# Nanobody swaps against a cyclic nucleotide-binding domain protein

The target was a cyclic nucleotide-binding domain-containing protein from Leptothrix ochracea.

Target sequence: MSAMNYENLMHVVQSLNTEDAFRIRIDHFQWRTLANYISPQDFRAGDHLILEGDRDRTVYFLEQGSVQLYPGVSNPGGRVMVLRPGAVLGEIGLFRDGPQVVNAEAMTPVVAWALRLPRFEEMVLRAPALAVEVMRAAGGVVVARARASLHRQGSSGPSMTVY

Starting nanobody, numbered sequentially along the chain: QVQLQESGGGLVQPGGSLRLSCAASGRISSDDIMSWFRQAPGKEREFVAVADLSSGKGFYADSVQGRFTVSRDDAKNTVYLQMNSLKPEDTAVYYCAIFLRVSSGLAEVYWGQGTQVTVSA

Every structure and every effect on binding described here was computed, not measured.

## Step 1: F99Y, G105I, L106E, D108 in place of E108

The CDR3 swaps F99Y, G105I, L106E and E108D were predicted to improve binding, and the variant became the parent, the design to be edited next. Y99 kept the phenylalanine's packing against target Q68, V80 and M107 and added a hydrogen bond to Q68. I105 retained the glycine's backbone hydrogen bond with target V82, while its side chain reached target T18, D20 and M81.

Binder positions 106 and 108 had both simply rested against target R79. Now E106 added a salt bridge to target R152, and D108 formed one with R79. Extra packing and complementary charge probably helped, although no single swap could be credited.

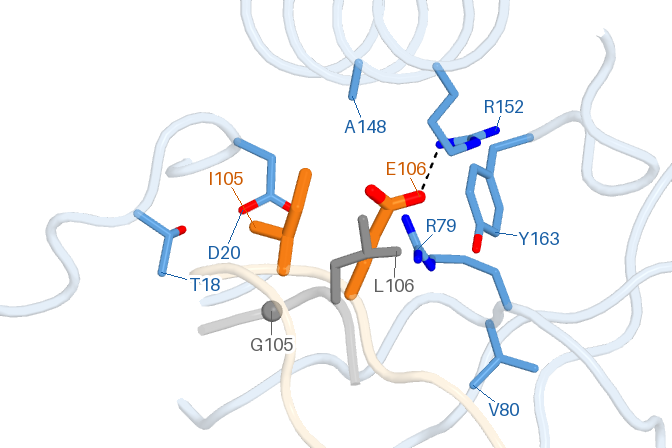
G105I and L106E near target T18, D20, R79 and R152, with old side chains gray, new ones orange and target residues blue. The close-ups each come from a single predicted structure, whose polar contacts are dashed; the text goes by what most predictions agree on, which may be fewer bonds.

## Step 2: Y99L, D108S, V109I

This CDR3 trio scored far below the parent and was dropped. No reliable pose emerged, so only the old contacts offered clues. Leucine could not supply Y99's hydrogen bond to target Q68, nor serine D108's salt bridge to target R79. Isoleucine added bulk where V109 had met target G77 and V80.

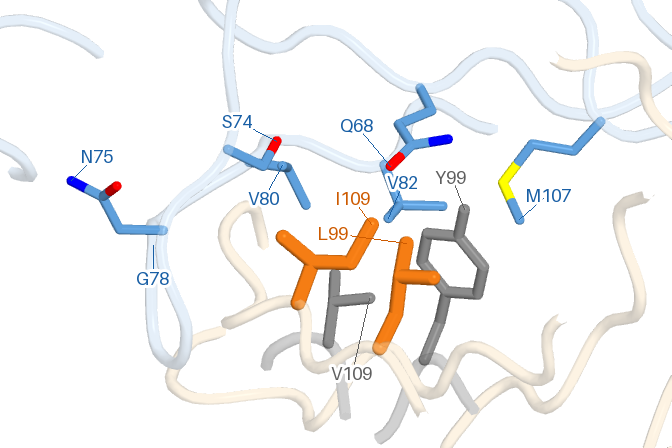
V109I and Y99L with target Q68, G78, V80 and M107.

## Step 3: V50M, I105K, V109L

Together, these swaps were predicted to be highly damaging, and the parent stayed. The variant could not be placed with confidence. V50 in CDR2 had only grazed target M107 and T108. Lysine put a charge where I105 had lain against target M81, and leucine reshaped a residue whose backbone had paired with target G78. Either might have disturbed the fit.

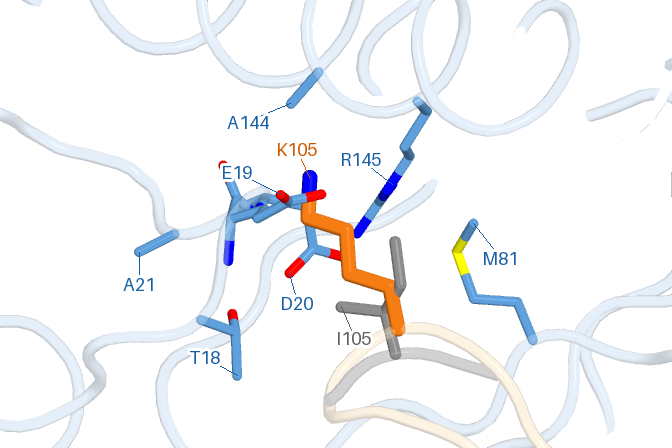
I105K, laid onto the parent's pose, with target T18, D20 and M81.

## Step 4: V50L, F59M, S104N, V109Y

The modelled interaction got much weaker with this set, which was discarded. Its binding geometry was uncertain. Methionine removed the CDR2 ring that had covered target T108 and P109, and asparagine replaced a serine touching target T18. Tyrosine may have been too large for V109's place beside target G77 and V80.

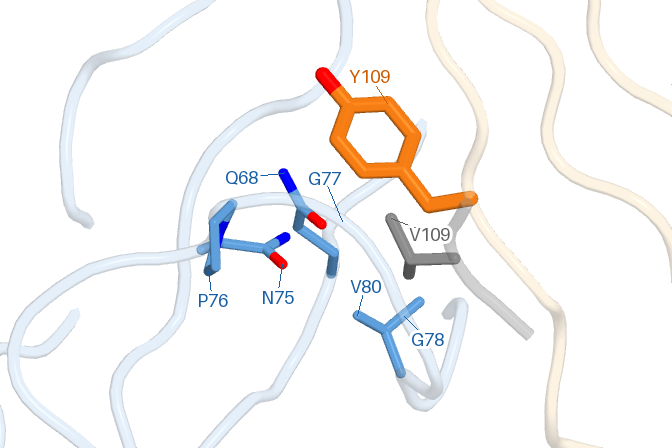
V109Y beside target G77, G78 and V80.

## Step 5: R101L, I105R, V109D

These CDR3 swaps were predicted to impair binding severely and were not kept. There was no trustworthy pose to inspect. R101L removed a positive charge near target R84, which in principle should have eased repulsion. Any such benefit was perhaps outweighed by putting charges at binder positions 105 and 109, where nonpolar side chains had packed.

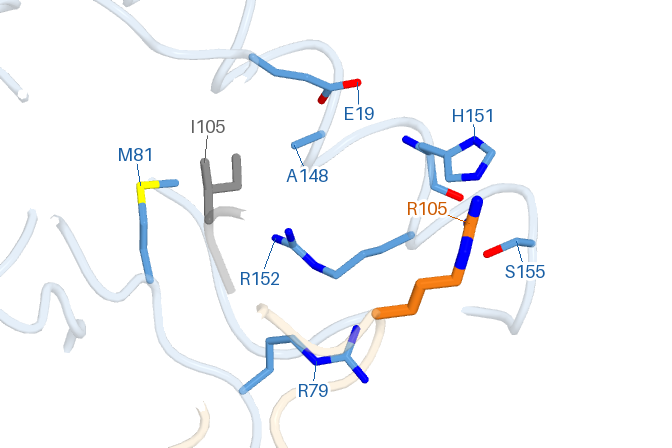
I105R, overlaid on the parent's pose, with target E19, M81, A148 and R152.

## Step 6: I33F, M34V, L100R

This combination scored above the parent and replaced it. In CDR1, I33 had touched target M107 alone, whereas the broader F33 ring spanned target S66 and M107. Neither position 34 in CDR1 nor position 100 in CDR3 held a lasting target contact before or after. The ring offered the most visible explanation, but indirect effects of the other swaps remained possible.

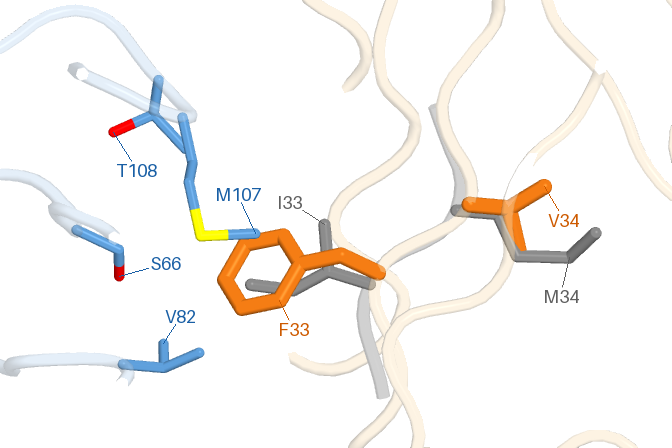
I33F and M34V with target S66, V82, M107 and T108.

## Step 7: I105F, E106Y, D108Y

Introducing these aromatics into CDR3 made the modelled interaction far weaker, so the parent was retained. The nanobody shifted on the target. F105 met target Q64 instead of the patch around M81, Y106 left target R79 and R152 for P109, and Y108 had no stable partner. Both acids' salt bridges and the backbone bond to target V82 were gone, suggesting that the bulkier, less acidic loop no longer suited its site.

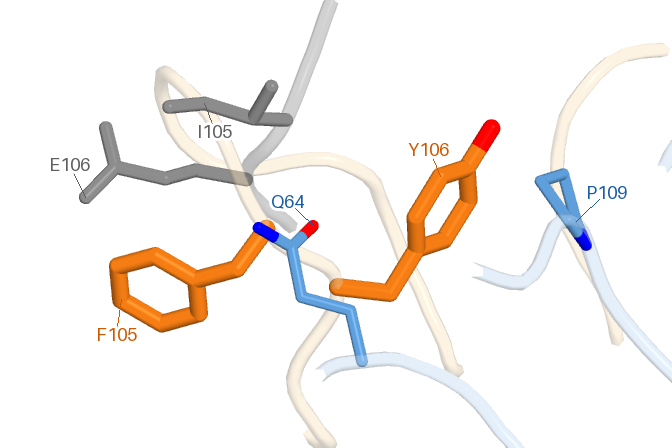
I105F and E106Y with target Q64 and P109, the old binder laid onto the new pose.

## Step 8: D52T, S104T, I105Y, V109D

The variant carrying these swaps scored far below the parent and was set aside. It yielded no dependable structure. Binder D52 in CDR2 had merely brushed target T108, and S104 had touched target T18. Likelier sources of trouble were a large ring in I105's place near target M81 and a carboxylate in V109's place against nonpolar target V80.

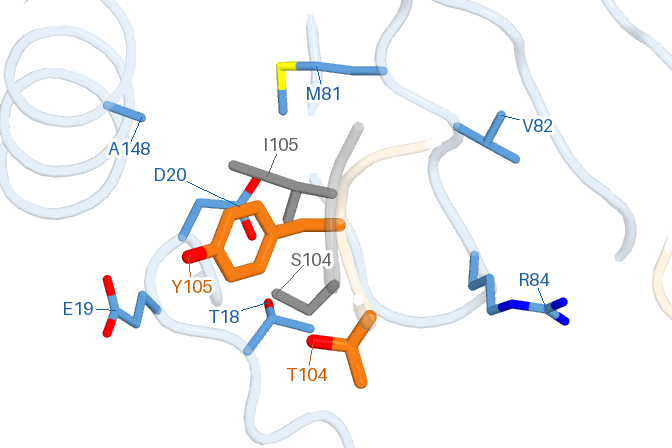
I105Y and S104T with target T18, D20, M81 and V82.

## Step 9: Y99S, V109Q

This pair was predicted to be strongly damaging and was not carried forward. S99 still hydrogen-bonded to target Q68 but lost the ring's packing on Q68, V80 and M107. Q109 kept its contacts with target G78 and V80 and also bonded to Q68. Binder I105 gained contacts with target R145 and A148 but lost its backbone bond to V82. New polar contacts apparently could not repay the lost packing and backbone pairing.

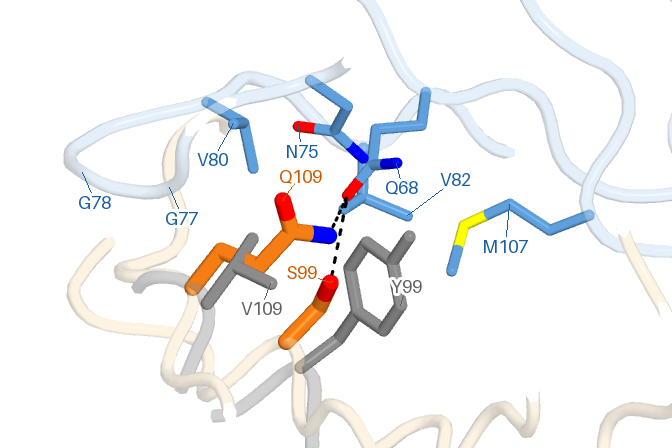
V109Q and Y99S with target Q68, G78, V80 and M107.

## Step 10: G58N, S104E

This pair was predicted to be advantageous and gave the new parent. Position 58 in CDR2 made no persistent target contact as either residue. E104 in CDR3 lay against target T18, just as the serine had, while binder D62 lost its packing against target R44. The contacts did not explain the gain.

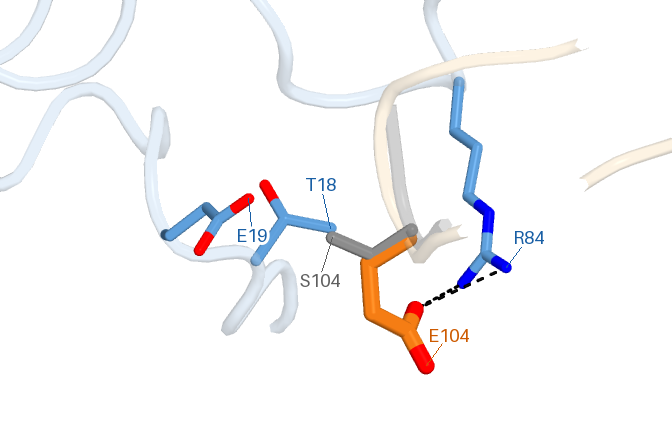
S104E with target T18, E19 and R84.

## Step 11: S55I, R101P, S103G, E106L

These swaps were predicted to be tolerated, scoring about level with the parent, which stayed. Binder positions 55 and 103 had no steady partners either way. R101 had packed against target V82 and R84 and hydrogen-bonded to the V82 backbone. Proline only skimmed R84, but it also removed the repulsion between the arginines.

L106 gave up the glutamate's salt bridges to target R79 and R152, yet still touched both and added target M81. Gains and losses may have cancelled.

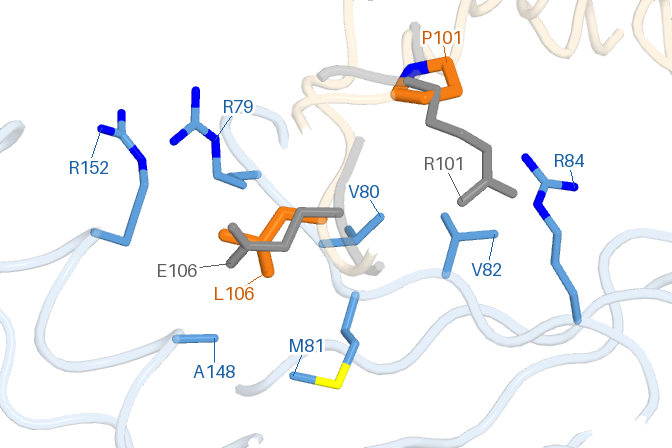
E106L and R101P with target R79, M81, V82, R84 and R152.

## Step 12: F33P, F59L, Y99R, I105T

Predicted binding fell sharply with these swaps across the CDRs, and they were rejected. No pose could be assigned with confidence. The variant lacked the rings of F33, F59 and Y99, which between them had covered target M107, T108, P109 and nearby residues. Threonine also offered target M81 less nonpolar surface than I105 had. A broad loss of packing was a plausible cause.

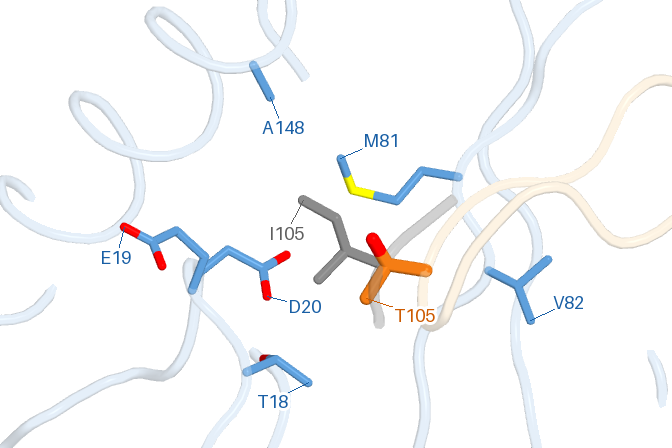
I105T with target T18, D20, M81 and V82.

## Step 13: V50L, V102W, E104D, V109K

The modelled interaction became much weaker with this group, leaving the parent in place. L50 packed more fully, against target M107 and T108, and W102 touched target R79 as the valine had. D104 gained a hydrogen bond to the backbone of target E19 but brought like charges together. K109 kept its backbone bond to target G78 and lost its packing on V80. That loss, the repulsion and a broken salt bridge between binder D62 and target R44 may all have contributed.

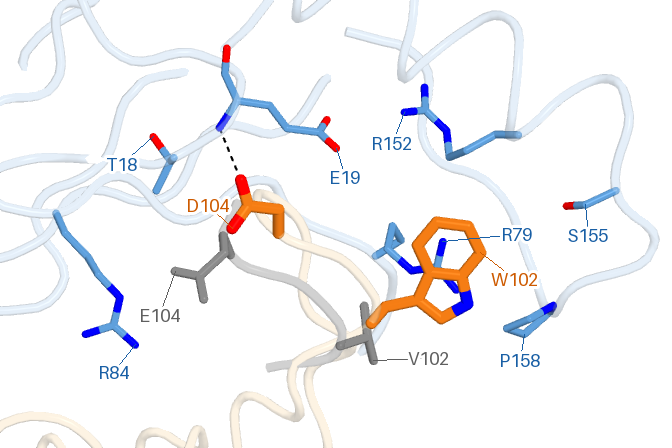
E104D and V102W with target T18, E19, R79 and R152.

## Step 14: R101M, V102T

These CDR3 swaps left predicted binding about unchanged and were not adopted. M101 still lay against target V82, shedding both the arginine's hydrogen bond and its repulsion with target R84. T102 lost the valine's contact with target R79. Neither original side chain therefore seemed essential.

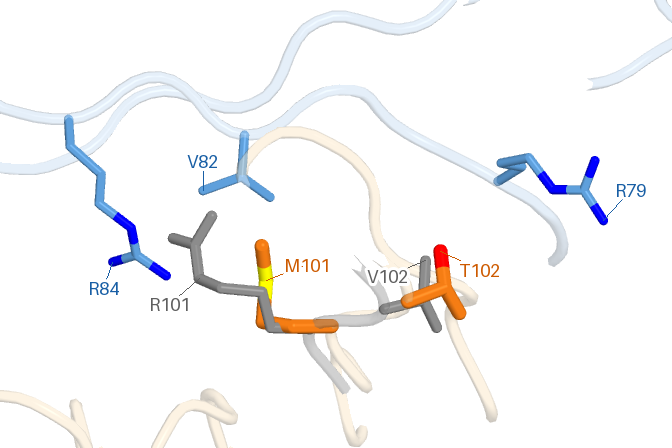
R101M and V102T with target R79, V82 and R84.

## Step 15: F59I, R101E, A107Y

This set was predicted to impair binding greatly, and the parent stood. I59 kept contact with target T108 but lost P109. E101 found no steady partner, despite a charge complementary to target R84. Y107 preserved the alanine's backbone bond to target V80, packed against V82 and hydrogen-bonded to R84. Meanwhile, binder F33 left target S66, M107 and T108 for V82. The lost aromatic packing probably outweighed the new contacts.

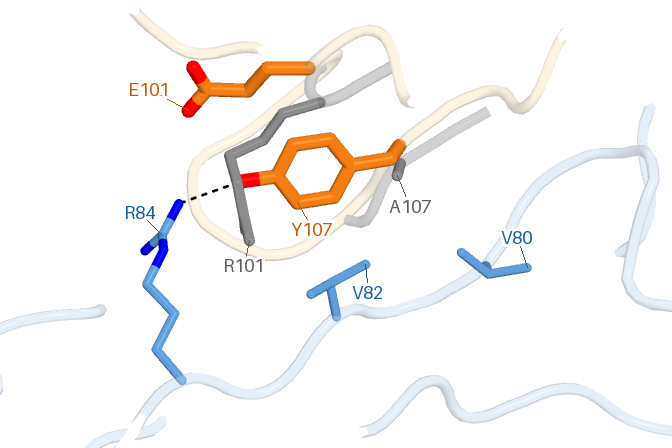
A107Y and R101E with target V80, V82 and R84.

## The resulting design

The best design came from step 10 and combined I33F, M34V, G58N, F99Y, L100R, S104E, G105I, L106E and E108D. It scored far above the starting nanobody, with a confidently predicted interface.

Final sequence: QVQLQESGGGLVQPGGSLRLSCAASGRISSDDFVSWFRQAPGKEREFVAVADLSSGKNFYADSVQGRFTVSRDDAKNTVYLQMNSLKPEDTAVYYCAIYRRVSEIEADVYWGQGTQVTVSA

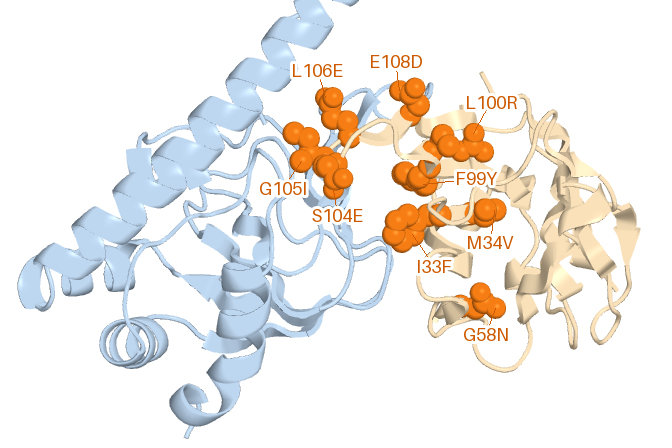
The whole final complex, with the target pale blue, the binder pale orange and side chains that differ from the start as orange spheres.

## What this target wants from a binder

The predictions favored a CDR3 whose backbone at 105, 107 and 109 paired with target V82, V80 and G78, with isoleucine at 105 and valine at 109. They also favored aromatic rings at binder positions 33, 59 and 99, covering the target surface around Q68, M107 and P109. Acids at binder positions 106 and 108 suited target R79 and R152, although leucine at 106 was tolerated in one combination. Binder positions 101 and 102 allowed some variety, and framework residues F47 and D62 gave support at target R44 to G46.

The changes to avoid were removing those rings, placing charged, polar or aromatic side chains at 105, and replacing V109, even conservatively. Every such variant scored far below its parent, though each carried other swaps too, so these preferences remained inferences.